Mutating a nanobody against a DUF3224 protein

The target is a DUF3224 domain-containing protein from Streptomycetaceae.

Target sequence: MTQMRIQATFVVDVWDGTDDDQVDGGPVTGRVELTKTYTEGDVKGSATGHMVTTQGPGGAAYVAQERVTGIMGGRTGTFVLEHRATQVPGTDPVTWAGIVPGSGTGELAGVSGEGSLGHGTLDLQVEFATDGAA

Starting nanobody, numbered sequentially along the chain: QVQLVESGGGMVQPGGSLRLSCAASGFEFYLYAMSWVRRAPGKGPEWVSYIIDFALAILYADSVKGRFTISRDNAKNTLYLQMNSLKPEDTALYYCARADWRTLRPDYWGQGTQVTVSS

The predicted pose of the binder on its target:
């Protein structure tokens, strides 16, 4: 078991958002389909993801999952990253990100971890089932 | 009243750099995606970049990837665009725009700041 702090940057290549429905006086809900490229740092690769959203006068939230394909911490494979945010007006968002248990493939089989997102950044504490290439 | 005021434009030689700013007021800045949109002479508007603060996402048009960096400072209600390695085709009027974070549909933009890249 090897632990590593994973820090990476990404950009979003596609952001395709649609509204679901609206209740009079209530929040708008919707979905976003997105793709990412992980550009610098400990993750290199791409991702395809799905997000559900709520936005109203009392706050906003999303939950997303994305499959990342590429290299993390020198290990080639795929994993699924779950992430979410919730915000109440006048406050910073509360965010969380985690690797879906059992989602790792290839050299990432058995990987676990959690952390947070920033603007175009990922910061995870990861545990690998193997020591990897180094 | 929603207001977006761009600044920082100017004339620069190819290969040069500029930093644009957009001062925002009249709305809760952090609740919106913010965007830079440009209009070159004789052309329609072209989106350049989005920053979606709540969803923690940044998008760039292919033509500016690797050269431009969008950022925002929510404490100052200010949007920025750092433009490096400027090319003559980057010559345009650059607008700051406010957008819905889920659909990216813009609803307000400012008067723009001119960027001219020439020898």

All structures and binding effects described here are computed predictions, not experimental measurements.

1. Problem: The binder's Phe54, in CDR2, lies against target Ala60, Ala61, Tyr62, Ala85, Thr86, Gln87 and Pro93. What does F54L do? Solution: The mutant is predicted to bind more tightly and becomes the best design so far. Leu54 keeps the three alanines and Thr86, while the binder's Ala55 loses Tyr62. A smaller hydrophobic side chain may fit more comfortably, though the contacts alone do not explain the gain.

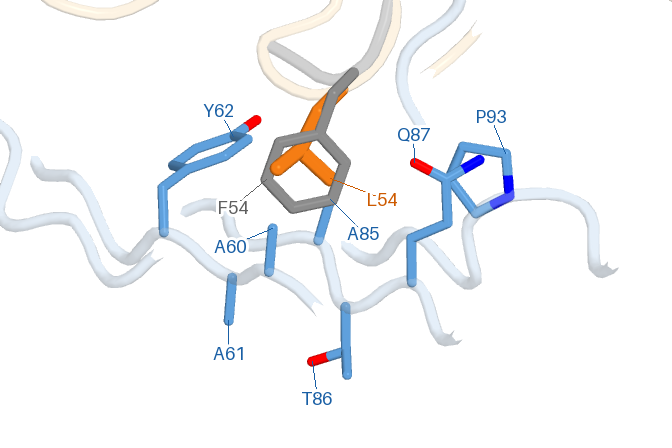
F54L, with the old side chain gray, the new one orange, and target residues including Ala60, Tyr62 and Ala85 blue. These views use one predicted model apiece and draw its polar contacts as dashes; the text follows the consensus of the predictions, so the two can differ.

2. Problem: In CDR1, Tyr30 touches target Gln87, Pro89 and Gly90 and hydrogen-bonds to the Gly90 backbone. How does Y30I fare? Solution: Predicted binding is about the same, and Tyr30 stays. Isoleucine holds Gln87 and Pro89 but gives up Gly90, while the binder's Trp101 gains target Ala60. The tyrosine's hydrogen bond therefore seems dispensable.

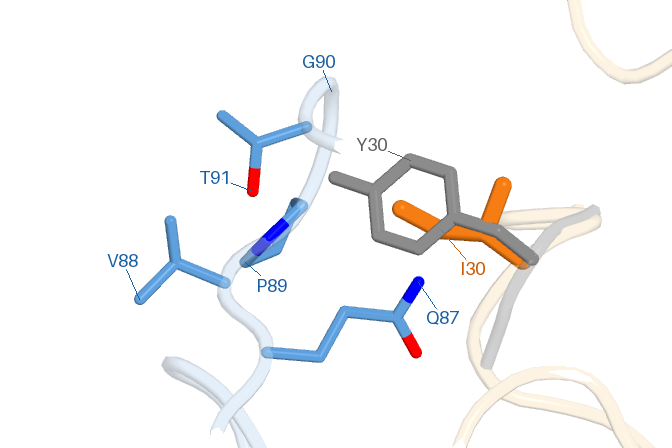
Y30I beside the target stretch from Gln87 to Thr91.

3. Problem: Ala57 in CDR2 and Leu104 in CDR3 both touch target Trp15, and the binder's Leu59 meets target Val12. What follows from A57R, L59F and L104V together? Solution: The combination underperforms in silico and is dropped. Arg57 reaches Val12 and Trp15, but Phe59 and Val104 make no lasting contact. The binder shifts, and its Ile52 leaves Trp15. Lost hydrophobic contact is a plausible cause, though no single mutation can be blamed.

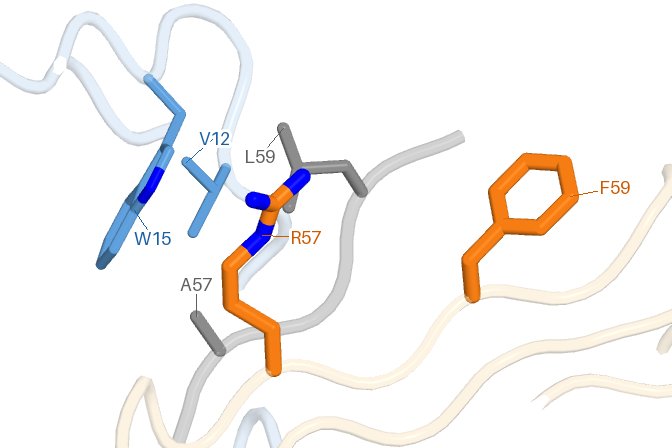
A57R and L59F with target Val12 and Trp15.

4. Problem: The binder's Tyr30 sits by the target's Pro89 loop, and its Ala55 touches Trp15. Its Leu56 contacts target Thr95, Leu117, Gly118 and His119, with a backbone hydrogen bond to Gly120. What do Y30H, A55Y and L56I bring? Solution: A large predicted loss, so none is kept. His30 bonds to target Gln87 and Thr91, and Tyr55 adds Tyr62, but binder residues 56 and 53 lose their backbone bonds to Gly120 and His119. The new side chains may displace the CDR2 backbone, although their effects are not separated.

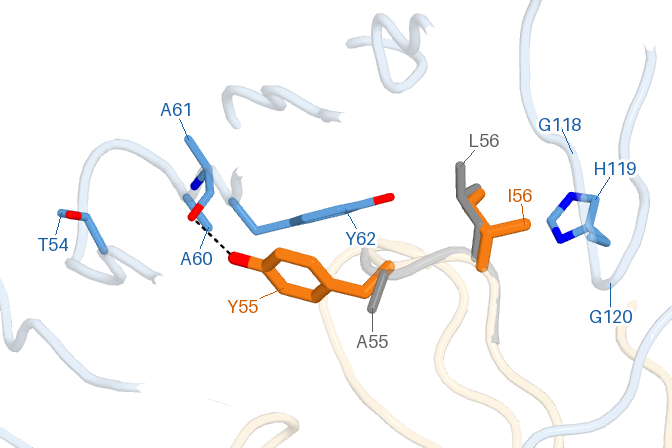
L56I and A55Y near target Tyr62, Gly118, His119 and Gly120.

5. Problem: Ile52 in CDR2 rests against target Trp15. Does moving the side chain's branch point, with I52L, matter? Solution: Expected affinity is essentially unchanged, and Ile52 remains. Leu52 still meets Trp15 and adds a backbone hydrogen bond to target His119, while the binder's Ala55 regains Tyr62. Either aliphatic shape appears to suit the tryptophan ring.

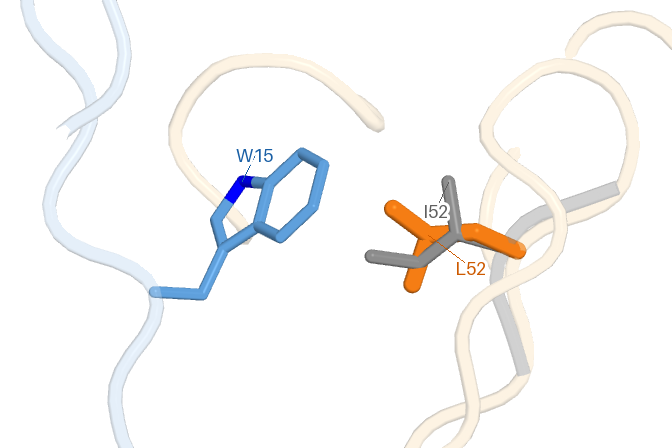
I52L next to target Trp15.

6. Problem: Leu104 in CDR3 also leans on target Trp15. What happens when L104D puts a carboxylate there? Solution: The mutation is expected to reduce affinity and is set aside. Asp104 only grazes the ring. A short, charged side chain probably cannot replace the nonpolar surface that leucine offers.

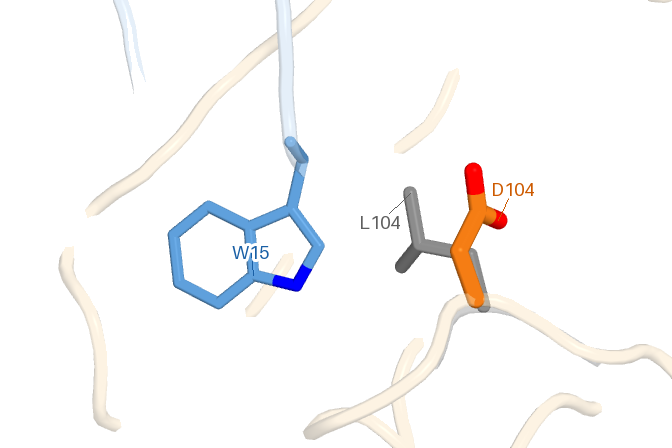
L104D beside target Trp15.

7. Problem: Arg102 in CDR3 forms a salt bridge with target Asp19, touches Val28 and Thr53, and makes a backbone hydrogen bond to Trp15. The binder's Ile52 and Leu104 contact that same tryptophan. How do I52Y, R102H and L104Q perform? Solution: This design is predicted to bind far more weakly and is discarded. Tyr52 keeps Trp15, but Gln104 scarcely reaches it, and His102 offers Asp19 a hydrogen bond in place of the salt bridge. Losing the charge pair and loosening the contact with Trp15 may both contribute.

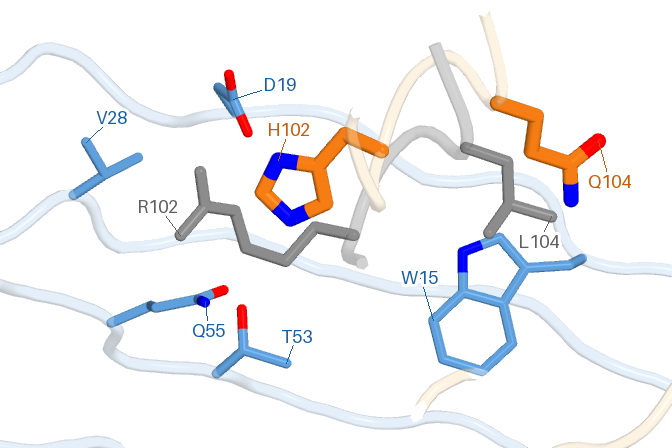
R102H and L104Q with target Trp15, Asp19, Val28 and Thr53.

8. Problem: Consider the binder's Leu104 against target Trp15 again. What about L104R, with its long, positively charged side chain? Solution: It underperforms the best design so far in silico, so leucine stays. Arg104 still lies against Trp15, which leaves the loss unexplained by contacts alone. Taken with the aspartate result, it suggests that this site prefers a nonpolar group to either charge.

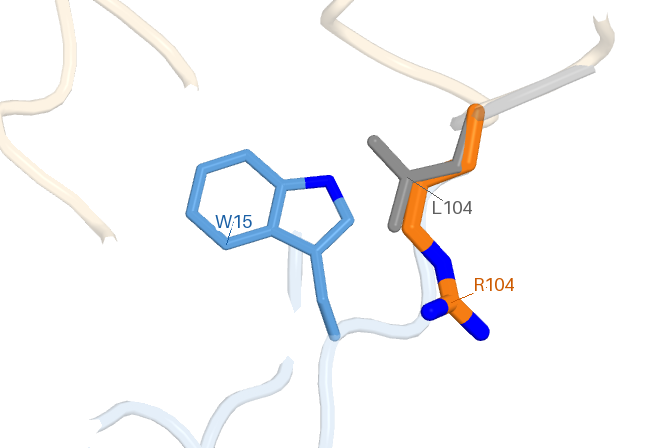
L104R alongside target Trp15.

9. Problem: I52N replaces the binder's Ile52, another neighbor of target Trp15, with a polar amide. Which way does binding move? Solution: There is a predicted loss, and the mutation is not kept. Asn52 only brushes Trp15 and His119, and the binder's Trp101 loses its backbone bond to Trp15. Since leucine is tolerated here, hydrophobic character seems to matter more than exact branching.

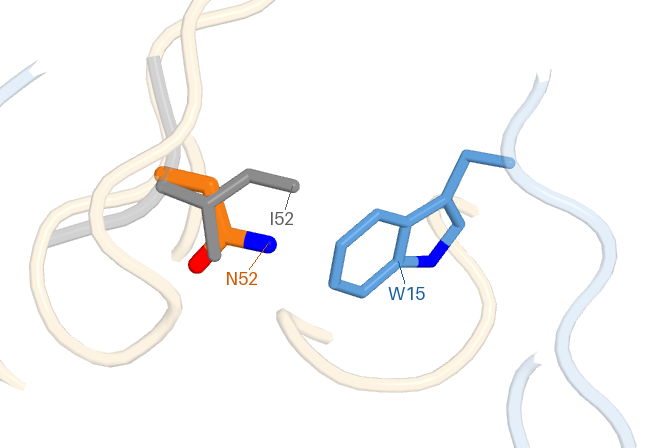
I52N near target Trp15.

10. Problem: In CDR2, Leu54 covers the target patch around Ala60 and Ala85, Ala57 touches Trp15, and Leu59 touches Val12. What comes of L54I, A57D and L59D? Solution: They are expected to reduce affinity sharply and are all dropped. Ile54 meets only Ala60 and Tyr62, Asp57 moves to Val12, and Asp59 to Val11. The binder repositions, and its Ile58 loses a backbone hydrogen bond with Val12. Carboxylates are costly to strip of water against a nonpolar strand, which may explain the result, though L54I could share the blame.

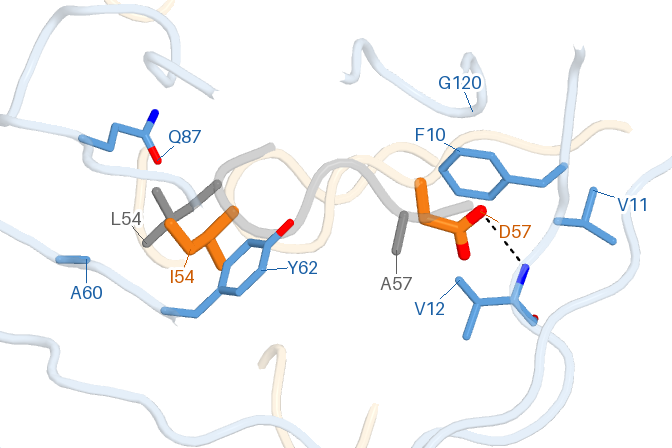
L54I and A57D among target Val11, Val12, Ala60 and Tyr62.

11. Problem: Asp53 in CDR2 hydrogen-bonds to target His119 through both side chain and backbone. In CDR3, Trp101 engages target Trp15, Thr53 and Gln55, and Arg102 pairs with Asp19. What is the effect of D53I, W101I and R102W? Solution: The trio underperforms heavily in silico and is rejected. Trp102 spreads over target Trp15, Val32, Met51, Thr53 and Tyr62, but the salt bridge is gone, Ile101 retains only Gln55, and Ile53 hardly meets His119. The added nonpolar contact apparently cannot make up for the lost polar bonds.

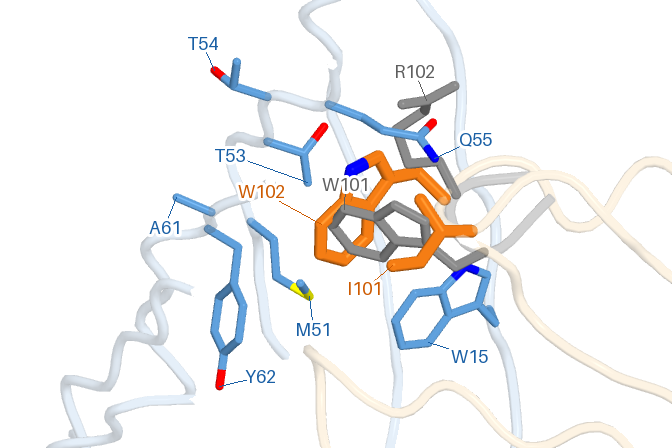
R102W and W101I with target Trp15, Met51, Thr53, Gln55 and Tyr62.

12. Problem: The binder's Ala55 and Ala57 touch target Trp15, while Leu56 between them lies along target Leu117 to Gly120. How do A55I, L56I and A57F turn out? Solution: The predicted loss is large, and the best design so far stands. Ile56 preserves leucine's contacts, Ile55 adds target Met51 and Tyr62, and Phe57 reaches residues including Phe10, Lys36 and His83. These extra contacts do not account for a loss, though crowding around Trp15 is one possibility.

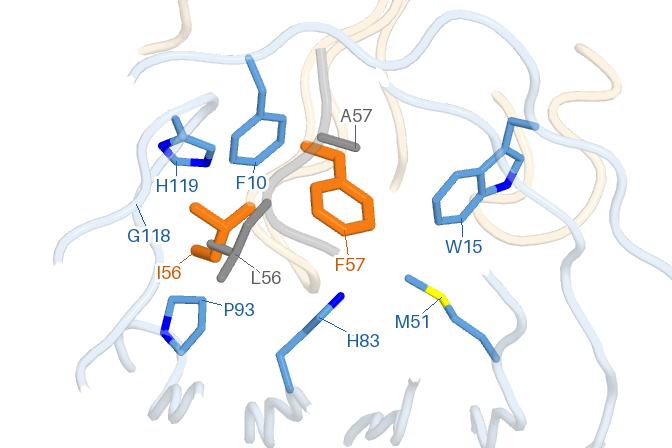
L56I and A57F near target Phe10, Trp15, His83 and His119.

13. Problem: The binder's Asp53 rests on target His119 and hydrogen-bonds to it. What does reversing its charge with D53R do? Solution: The mutant is predicted to bind more weakly, so Asp53 is retained. Arg53 leaves His119 and bonds to target Gln55 and Gln87 instead. The short acidic side chain's hold on the histidine seems to be worth more than these replacements.

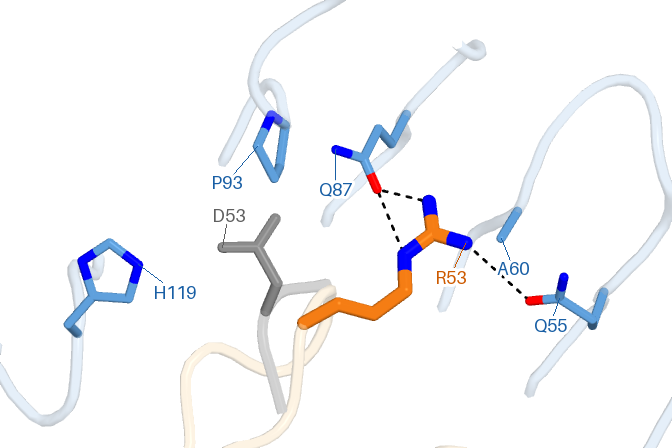
D53R with target Gln55, Gln87 and His119.

14. Problem: The binder's Leu56 touches target Thr95, Leu117, Gly118 and His119, and its backbone bonds to Gly120. What if L56G removes the side chain? Solution: The change is expected to enhance affinity and joins F54L in the best design so far. Gly56 keeps only the Gly120 bond. Elsewhere, binder Leu54 gains target Tyr62 and Gln87 and binder Leu31 gains Gly59, although Asp53 loses its backbone bond to His119. Glycine allows backbone angles that other residues resist, so it may let the CDR2 turn settle with less strain.

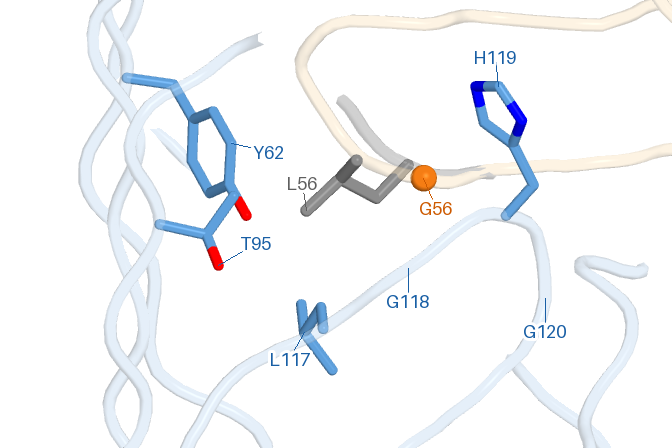
L56G beside target Thr95 and the stretch from Leu117 to Gly120.

15. Problem: The binder's Ala57 now touches target Val12 and Trp15. How does A57F behave on its own? Solution: It gives a predicted loss, and alanine stays. Phe57 adds target Phe10, Lys36, Met51, Tyr62 and His83, but the binder's Ala55 comes off Trp15. The ring may act as a wedge, touching more of the target while spoiling a neighbor's fit.

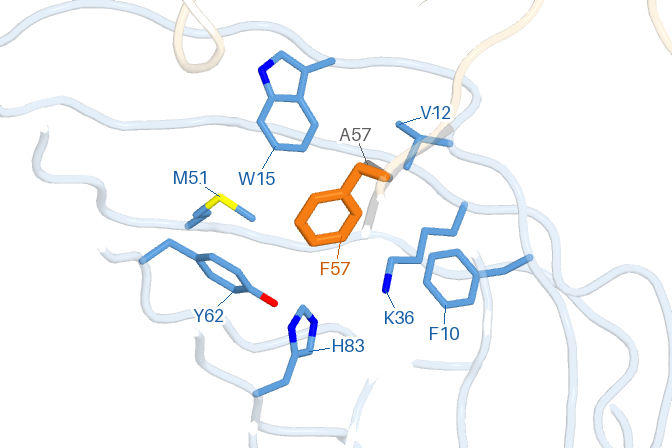
A57F among target Phe10, Val12, Trp15, Met51 and His83.

16. Problem: Leu31 in CDR1 contacts target Gly59. What does the longer, unbranched side chain of L31M do? Solution: The two designs perform about equally in silico, and the mutation is not adopted at this step. Met31 keeps Gly59 and adds target Gln87, while the binder's Asp53 loses a hydrogen bond to that glutamine. The two changes may cancel.

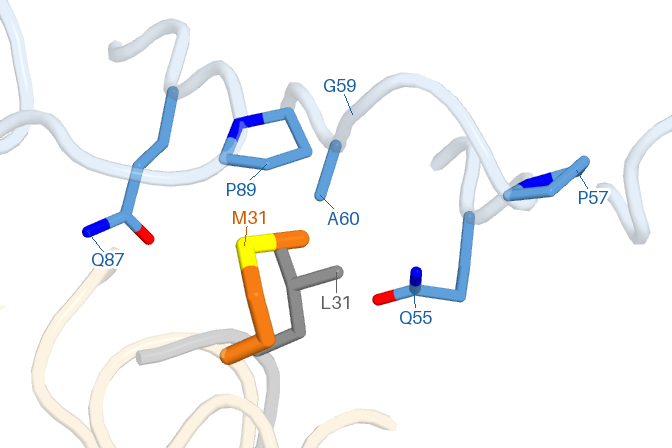
L31M near target Gly59, Gln87 and Pro89.

17. Problem: The binder's Tyr30 touches target Gln87 and Pro89, its Leu31 touches Gly59, and its Leu54 fills the patch that includes Ala60, Tyr62, Ala85 and Pro93. What results from Y30H, L31M and L54M? Solution: Together they outperform the best design so far in silico, and all are carried forward. His30 makes a backbone hydrogen bond to Gln87 and meets Gly90 and Thr91. Met31 spans Gly59, Gln87 and Pro89, Met54 keeps most of its patch, and the binder's Glu28 gains a bond to Gly90. A closer fit of CDR1 to the target loop may be responsible. L31M alone makes little difference, so the gain probably involves at least one of the other mutations.

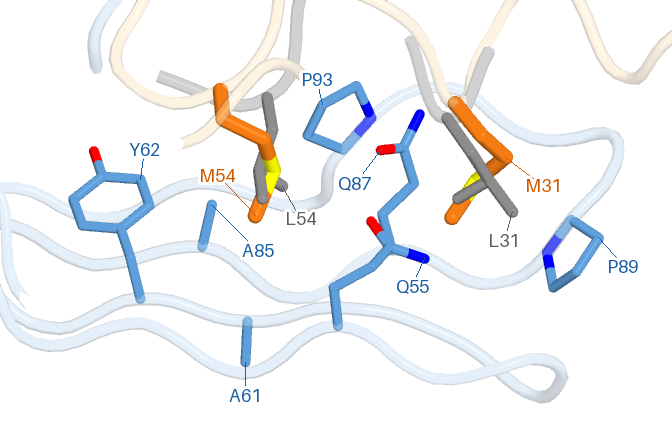
L54M and L31M with target Tyr62, Ala85, Gln87, Pro89 and Pro93.

18. Problem: Glu28 in CDR1 lies against target Pro89 and hydrogen-bonds to the Gly90 backbone. Does shortening it with E28D matter? Solution: No clear change in affinity is predicted, and Glu28 stays. Asp28 makes the same contacts, which suggests that either length of acid can reach this loop.

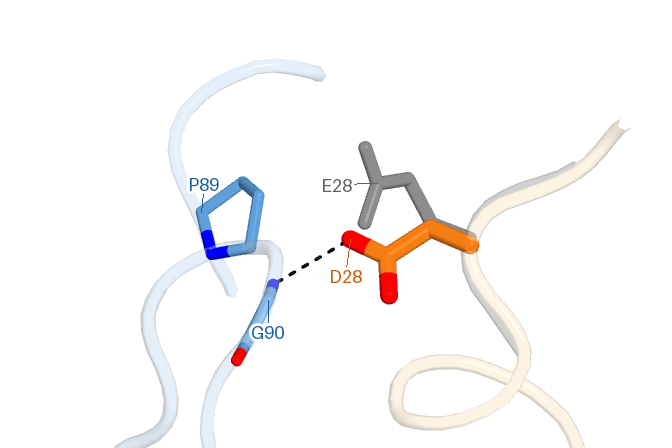
E28D beside target Pro89 and Gly90.

The best design overall carries Y30H, L31M, F54M (by way of leucine) and L56G. It is predicted to bind far more tightly than the starting nanobody, and its interface is modelled with confidence.

Final sequence: QVQLVESGGGMVQPGGSLRLSCAASGFEFHMYAMSWVRRAPGKGPEWVSYIIDMAGAILYADSVKGRFTISRDNAKNTLYLQMNSLKPEDTALYYCARADWRTLRPDYWGQGTQVTVSS

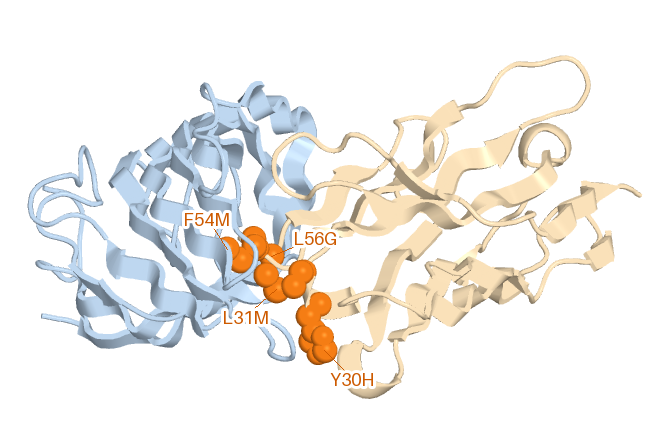
The final complex, with the target pale blue, the binder pale orange, and side chains that differ from the start as orange spheres.

So what does this target want from a binder? The predictions favor nonpolar side chains around its Trp15: isoleucine or leucine at binder position 52, leucine at 104, and a small alanine at 57. Alanine may also suit 55, though it is changed only in combinations. The target's patch around Ala60 and Ala85 prefers leucine to phenylalanine at binder position 54, and accepts methionine there alongside His30 and Met31. Position 56 does best as glycine, with its backbone bond to target Gly120 intact.

Among polar contacts, the predictions favor keeping binder Asp53 on target His119. Combined mutations also support, less directly, keeping the binder's Trp101 against Gln55, its Arg102 paired with Asp19, and its Ile58 backbone bonded to Val12. The changes to avoid are polar or charged replacements at 52 and 104, bulk at 57, a charge reversal at 53, and probably acids facing target Val11 and Val12. On this surface, extra contacts alone are a poor guide to predicted affinity.